The surface covered by the binder had two neighbouring parts: a loop running into a helix, with exposed nonpolar side chains among polar ones, and a second helical stretch bearing proline, tyrosine and lysine. It belonged to a DUF4276 family protein from Spirosomataceae, possibly one domain of a longer chain.

Target sequence: MVKLGIICEGESETIIFNSDIFKNWLSSFNIELASVQETGSINQFFDGRFESHRALMLKKGVDFIVALIDLDKEPCLVQHKNKVNAKETDIVAVAVKEFESWYLADSDALSKVLNIEICITHPENIQEPFKEMVSINKGTALGKSKPLLARKMLRANFSIENAANHPNCPSAKYFINKLQSLSRTHS

Starting binder, a 63-residue, three-helix miniprotein: NEEERQRRIEREAEEMVKKFGDDYMLEYMEYQKKQAEGNPDLKAYFDAYIKKAQEAQREKEAQ

Computed backbone of the complex, before any changes:
Amino acid sequence: MVKLGIICEGESETIIFNSDIFKNWLSSFNIELASVQETGSINQFFDGRFESHRALMLKKGVDFIVALIDLDKEPCLVQHKNKVNAKETDIVAVAVKEFESWYLADSDALSKVLNIEICITHPENIQEPFKEMVSINKGTALGKSKPLLARKMLRANFSIENAANHPNCPSAKYFINKLQSLSRTHS
Amino acid sequence: NEEERQRRIEREAEEMVKKFGDDYMLEYMEYQKKQAEGNPDLKAYFDAYIKKAQEAQREKEAQ
């Protein structure tokens, strides 16, 4: 079984990646999620924490490393991706414009969390998806905590695979496709 | 001048295709190109990237 390590920016991502939904999906392709670590910020990601987590994961027997960062306000996906000090065997994925955009791409889970019927046509065009979700739901269901939102999305059966099936969320599709490709390359 | 700027954009795009180009990047880059309306240099960069990536893929399939 391929052992995967994921290095991401924040706690919301770690909550989603450590979920049974995501782990079971990976296991269906003979991929074990062996480690998930967050750097705390994009600045720390670029200032050595990626390399530190990567080295430790490899030392523990991880086979492949995935970096996941937010695009935020950066204009060029490729140039932002290039800032990660990755090796050729690493996967570098960029969530557009931030990880929470993928929540907007899972219309069923999104509708449950917001308690309205909603389908966002272009999830990646929303500049601040977390703030957008909080604004739409002026009630108390979401709170203002990204980790709490991640847990609510999981209870609504959010999955990155569902987000990747959205016709206009290529950042989620890229992430899913690259992960699936690891089982074909390693076997 | 404009011609020199375009050549620089094309060289930079080609370098990044060598580093990151794969089958899954084309859809990602097509979407990013649509988001570059109002930034002609960035749109030109994405155009060059997509073109070079497609050329590289066709050469790979011909081998």
């Amino acid at each position: 079984m391929v052992k995967l390590g994921i290095i991401c920016e924040g706690e919301s991502e770690t909550i989603i990646f450590n979920s049974d939904i995501f782990k079971n999906w990976l296991s269906s392709f003979n991929i074990e999620l062996a480690s998930v670590q967050e750097t705390g910020s994009i600045n720390q990601f670029f200032d050595g924490r990626f390399e530190s987590h990567r080295a430790l994961m490899l030392k523990k027997g991880v086979d492949f490393i995935v970096a996941l960062i937010d695009l935020d306000k950066e204009p060029c996906l490729v140039q932002h991706k290039n800032k990660v000090n990755a090796k050729e065997t690493d996967i570098v994925a960029v969530a557009v414009k931030e990880f929470e955009s993928w929540y907007l791409a899972d219309s069923d889970a999104l509708s449950k969390v917001l308690n309205i019927e909603i389908c966002i046509t272009h999830p990646e065009n929303i500049q601040e998806p977390f703030k957008e979700m909080v604004s739409i739901n002026k009630g108390t269901a979401l709170g203002k905590s990204k980790p709490l939102l991640a847990r609510k999305m999981l209870r609504a059966n959010f999955s990155i695979e569902n987000a990747a099936n959205h016709p206009n969320c290529p950042s989620a599709k890229y992430f899913i496709n690259k992960l699936q490709s690891l089982s074909r390359t390693h076997s | 001048n404009e011609e020199e700027r375009q050549r620089r954009i094309e060289r930079e795009a080609e370098e990044m295709v060598k580093k990151f180009g794969d089958d899954y990047m084309l859809e990602y880059m097509e979407y990013q190109k649509k988001q570059a309306e109002g930034n002609p240099d960035l749109k030109a960069y994405f155009d060059a990237y997509i073109k070079k990536a497609q050329e590289a893929q066709r050469e790979k399939e011909a081998q």

Every structure and outcome here was computed, and none was measured. The first patch ran from the target's Pro75 to Asn82, and the second from Pro170 to Lys178. All edits were made in the binder, each time on the running best.

The first design combined Tyr24Phe in helix 2 with Phe46Gln in helix 3. Tyr24 had rested against the target's Tyr174, Asn177 and Lys178 and hydrogen-bonded to Arg184, while Phe46 had touched Cys76. The variant looked like a worse binder than the running best in the prediction. Phe24 kept only Tyr174 and Asn177, and Gln46 made no lasting contact. Either the missing hydroxyl or the loss of nonpolar cover on Cys76 could have been responsible.

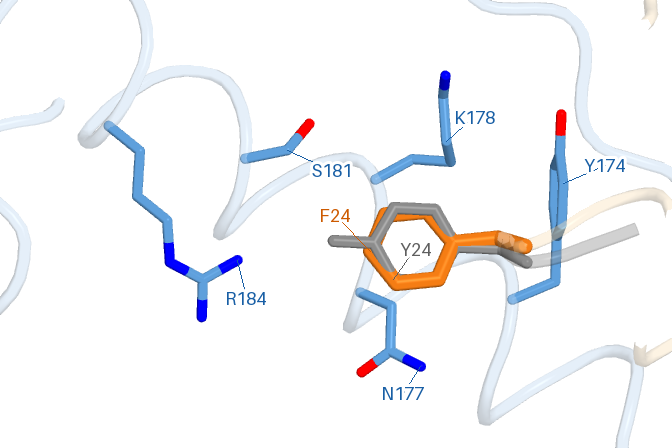
Tyr24Phe beside the target's Tyr174, Asn177, Lys178 and Arg184, with the old side chain gray, the new one orange and target residues blue. Dashes in these pictures mark polar contacts in a single prediction; the discussion ignores those that don't recur across predictions.

Tyr24Arg and Phe46Leu replaced the same two rings, with the same original contacts. The pair probably impaired binding, by the computed ranking. No reliable placement of the binder emerged, so its contacts could not be read. Arginine may have been unwelcome near the target's positive Lys178 and Arg184.

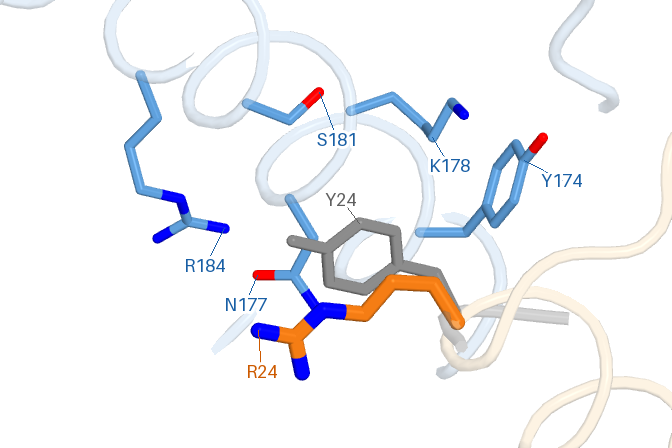
Tyr24Arg near the target's Tyr174, Lys178 and Arg184.

Tyr31Arg, in helix 2, came with Tyr45Phe, in helix 3. Tyr31 had hydrogen-bonded to the target's His122 and lain against Glu124, Asn168 and Pro170; Tyr45 had touched Cys76. If tested, this design would be expected to come out ahead of the running best. Arg31 only grazed Pro170, but Phe45 reached Val78 and Gln79 as well as Cys76, and the binder's Tyr28 gained a hydrogen bond to Glu124. A ring without a hydroxyl may have settled better on the nonpolar patch, though neither edit was tried alone. Both were carried forward.

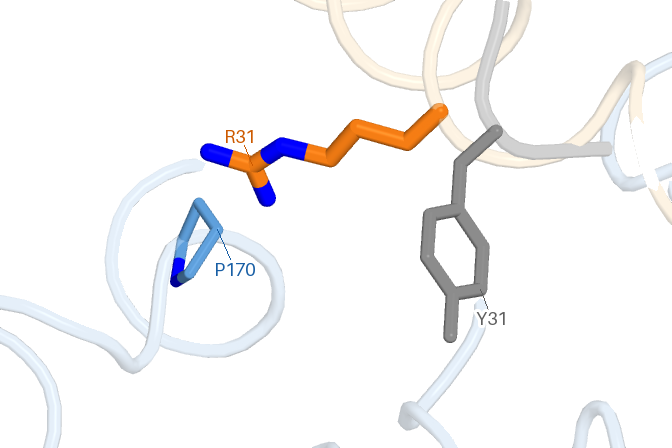
Tyr31Arg by the target's Pro170, with the old binder superimposed on the new pose.

Phe20Leu altered the loop after helix 1, where the ring lay against the target's Lys81 and Asn82, and Phe46Gly removed the side chain touching Cys76. The modelled variant looked like a far worse binder than the running best. Its position on the target was uncertain. Both edits gave up aromatic surface, and glycine may also have loosened helix 3.

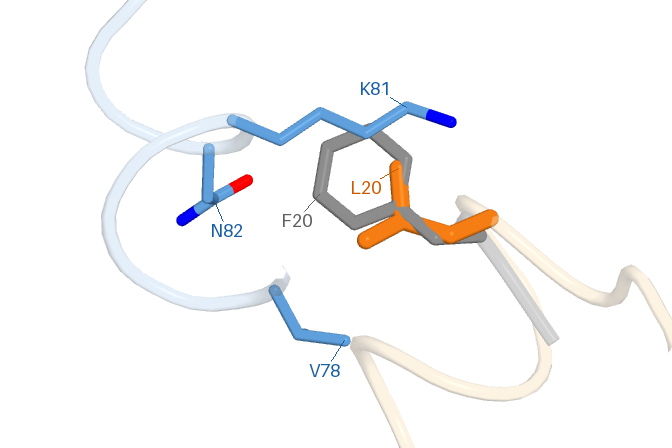
Phe20Leu beside the target's Val78, Lys81 and Asn82.

Next came Tyr24Val and Phe45Leu. Tyr24 by now leaned on the target's Pro170 and Tyr174, and Phe45 on Cys76, Val78 and Gln79. The edits were predicted to impair binding severely. No dependable complex formed in the model, perhaps because the smaller aliphatic side chains could not span what the rings had covered.

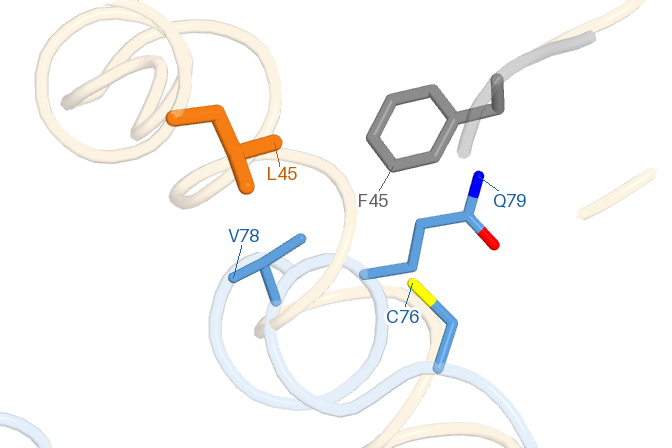
Phe45Leu with the target's Cys76, Val78 and Gln79, overlaid on the earlier pose.

Leu42Ala shortened the helix 3 residue touching the target's Pro75, while Phe45Tyr restored the hydroxyl to the ring over Cys76, Val78 and Gln79. In a test, this design would be expected to fall far behind the running best. The binder found no convincing seat. Since the starting design had accommodated Tyr45, the lost leucine was a plausible cause, but it was not isolated.

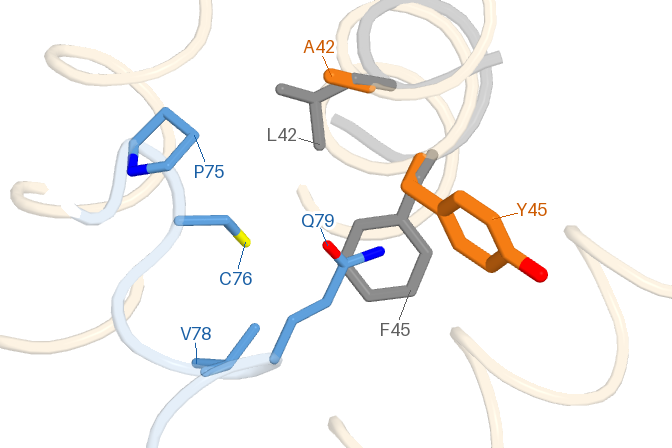
Phe45Tyr and Leu42Ala with the target's Pro75, Cys76, Val78 and Gln79, overlaid on the earlier pose.

Phe20Tyr and Phe45Tyr added hydroxyls to the rings at the target's Lys81 and Asn82 and at Cys76, Val78 and Gln79, respectively. The variant looked, by computation, like a much poorer binder than the running best. The model could not place it with confidence. Burying a hydroxyl without a partner is costly, which may have mattered at either site, although no contacts were available to show it.

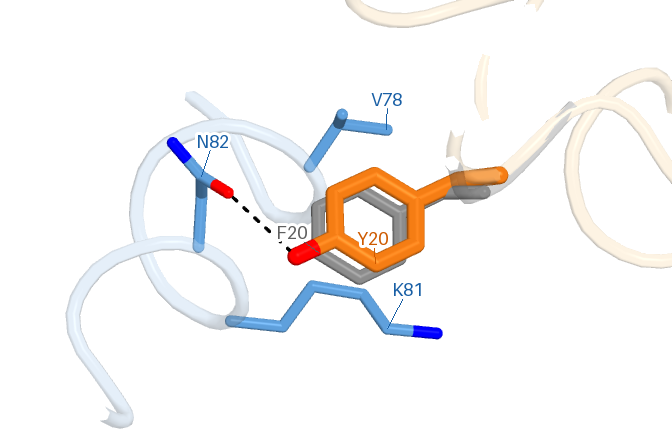
Phe20Tyr beside the target's Val78, Lys81 and Asn82.

Leu42Asn and Phe45Ser put small polar groups where helix 3 had met the target's Pro75, Cys76, Val78 and Gln79. These edits probably caused a large loss of predicted binding. The arrangement of the complex was unresolved. Asparagine and serine presumably offered little to a largely nonpolar ridge, and both are weaker helix formers than the residues they replaced.

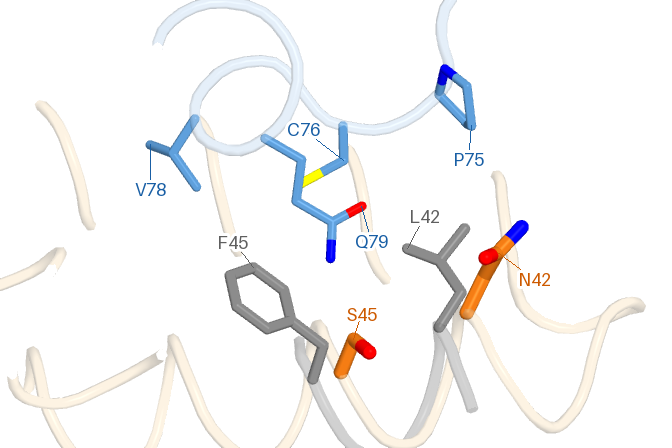
Leu42Asn and Phe45Ser with the target's Pro75, Cys76, Val78 and Gln79, overlaid on the earlier pose.

Tyr28Ser and Gln32Phe changed successive turns of helix 2. Tyr28 had nestled among the target's Leu77, Val96, Pro170 and Glu124, hydrogen-bonding to the last. Gln32 had touched Cys76 and Leu77 and bonded to the backbone of Pro75 and Leu77. If tested, the design should trail the running best by far, according to the prediction. No trustworthy pose remained. Serine probably left a hollow, and phenylalanine had no way to replace the amide's hydrogen bonds.

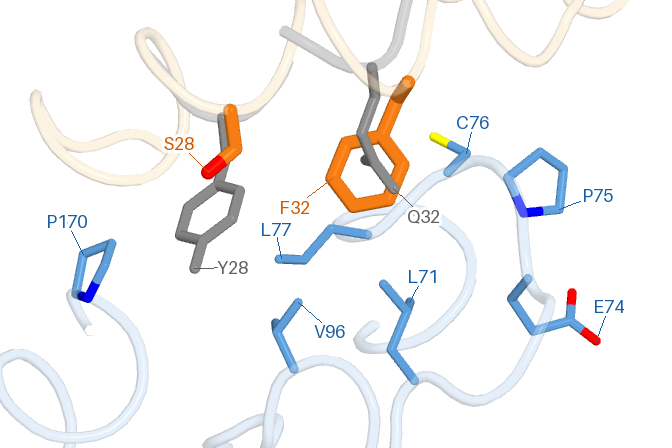
Gln32Phe and Tyr28Ser with the target's Pro75, Leu77, Val96 and Pro170, overlaid on the earlier pose.

Met25Ile in helix 2 was paired with Tyr49Ile in helix 3. Met25 had touched the target's Leu77 and Tyr174, and Tyr49 had covered Val78. The computed variant looked like a far weaker binder than the running best. It had no well-defined docking position. Isoleucine branches close to the backbone and may have fitted poorly at either site; the loss of the ring over Val78 was another possibility.

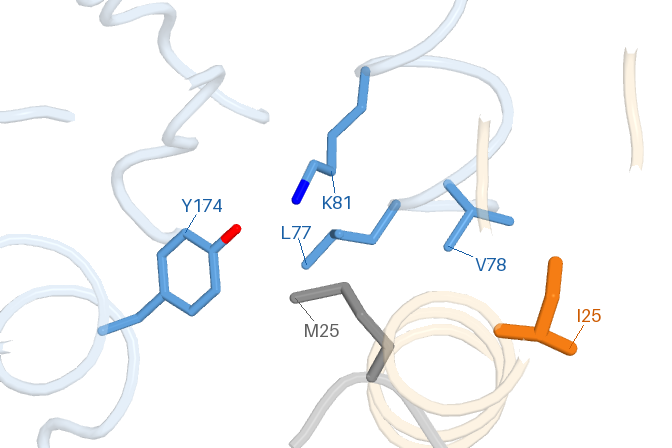
Met25Ile with the target's Leu77, Val78, Lys81 and Tyr174, overlaid on the earlier pose.

Phe20Ile replaced the ring against the target's Lys81 and Asn82, and Gln32Glu replaced the amide bonded to the backbone of Pro75 and Leu77. Together they were predicted to harm binding greatly. Again the placement was unreliable. Glutamate has nearly the shape of glutamine but cannot, when charged, donate a hydrogen bond to a backbone carbonyl, a likely liability alongside the missing ring.

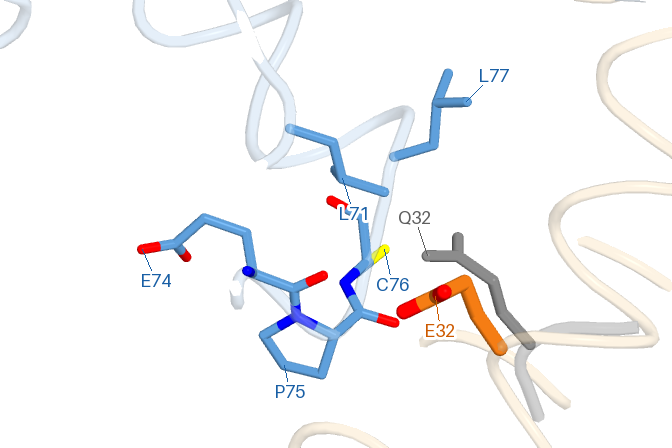
Gln32Glu with the target's Glu74, Pro75, Cys76 and Leu77, overlaid on the earlier pose.

Met16Leu, in helix 1, came with Met25Asp. Met16 had lain against the target's Val78, Gln79 and Asn82, and Met25 against Leu77 and Tyr174. A test would be expected to put this design ahead of the running best. Leu16 kept the same partners, whereas Asp25 had no steady one. Elsewhere, the binder's Glu12 gained a hydrogen bond to Gln79 and its Asp23 a salt bridge to Lys81, while its Tyr24 left Pro170 and Tyr174. The gain may have come from this resettling, and both edits were kept.

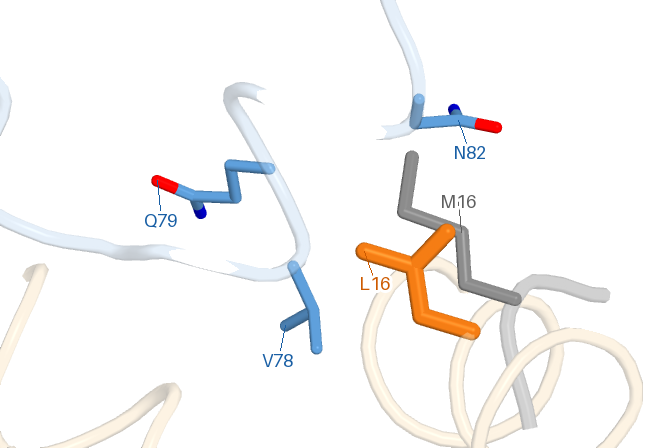
Met16Leu beside the target's Val78, Gln79 and Asn82.

Val17Ala changed a helix 1 residue with no steady target contact, and Met29Ala trimmed a helix 2 residue touching the target's Val78. In the model, the variant looked like a better binder than the running best. Neither alanine held a contact, but the binder's Tyr24 returned to Pro170 and Tyr174, and its Asp22 regained a salt bridge to Lys178 as Asp23 lost the one to Lys81. Alanine favors helices, and less bulk may have let the binder sit differently; the explanation remained indirect. Both edits were retained.

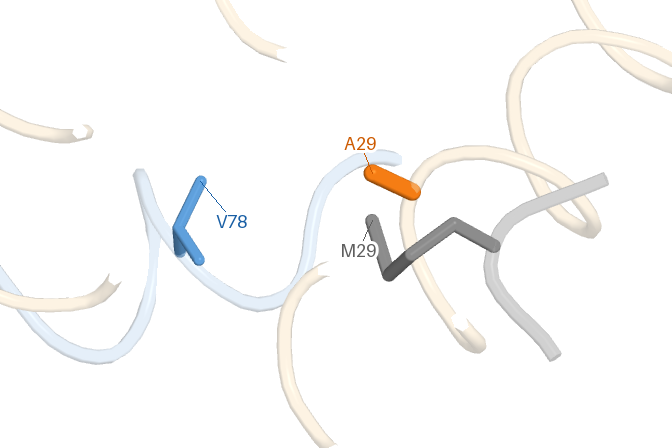
Met29Ala near the target's Val78.

Phe45Asn and Tyr49Phe altered the helix 3 rings lying over the target's Cys76, Val78 and Gln79 and over Val78, respectively. The pair probably weakened binding greatly, as modelled. Phe49 still covered Val78, but Asn45 merely brushed Gln79, and the binder's Glu12 and Leu16 lost their hold on that residue. This pointed to the missing ring at position 45, without proving it.

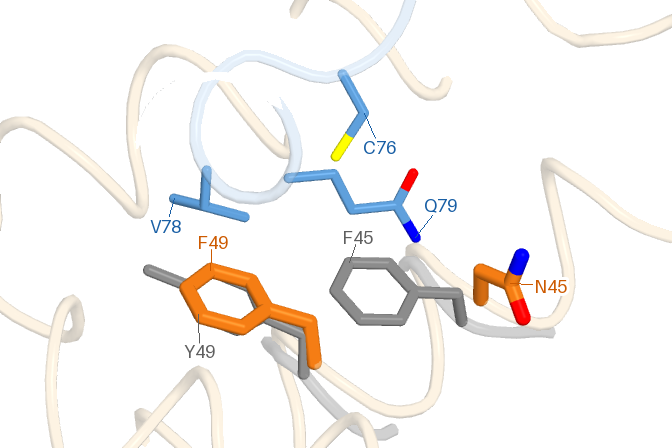
Phe45Asn and Tyr49Phe with the target's Cys76, Val78 and Gln79.

Tyr24Leu was combined with Gln32Val. Tyr24 now lay among the target's Leu77, Pro170, Ser171 and Tyr174 and hydrogen-bonded to the backbone of Val94. Gln32 touched Cys76 and bonded to the backbone of Glu74, Pro75 and Leu77. If tested, this design would be expected to finish far behind the running best. No credible pose was found, plausibly because neither replacement could make those side-chain hydrogen bonds.

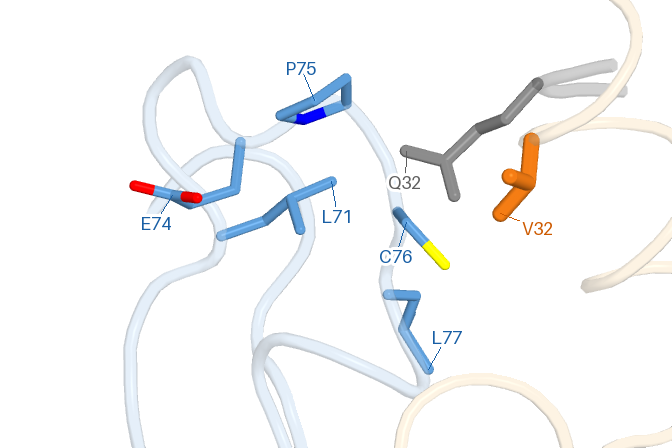
Gln32Val with the target's Glu74, Pro75, Cys76 and Leu77, overlaid on the earlier pose.

The best design overall carried Met16Leu, Val17Ala, Met25Asp, Met29Ala, Tyr31Arg and Tyr45Phe. It was predicted to bind far better than the starting design, with a confidently modelled interface.

Final sequence: NEEERQRRIEREAEELAKKFGDDYDLEYAERQKKQAEGNPDLKAFFDAYIKKAQEAQREKEAQ

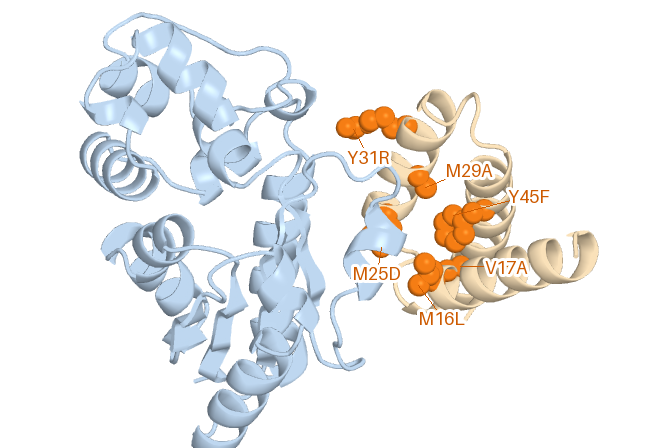
The final complex, with the target pale blue, the binder pale orange and side chains differing from the start as orange spheres.

The predictions favored nonpolar cover for the target's Pro75 to Asn82 stretch, supplied by the binder's Leu16, Phe20, Leu42, Phe45, Phe46 and Tyr49. They favored tyrosines at binder positions 24 and 28, whose rings lay against the target's Leu77 and Pro170 while forming hydrogen bonds, and glutamine at 32 to engage the target's loop backbone. Polar partners completed the final model: the binder's Glu12 and Lys19 bonded to the target's Gln79 and Asn82, and its Asp22, Asp25 and Arg31 formed salt bridges with Lys178, Lys81 and Glu124, respectively. Alanine sufficed at binder positions 17 and 29. Because edits always came in pairs, the advice for any single position remained an inference, but the predictions consistently disfavored designs that replaced the interface rings with smaller or non-aromatic side chains at 20, 24, 28, 45, 46 or 49, replaced Leu42 with something small or polar, or gave up the amide of Gln32.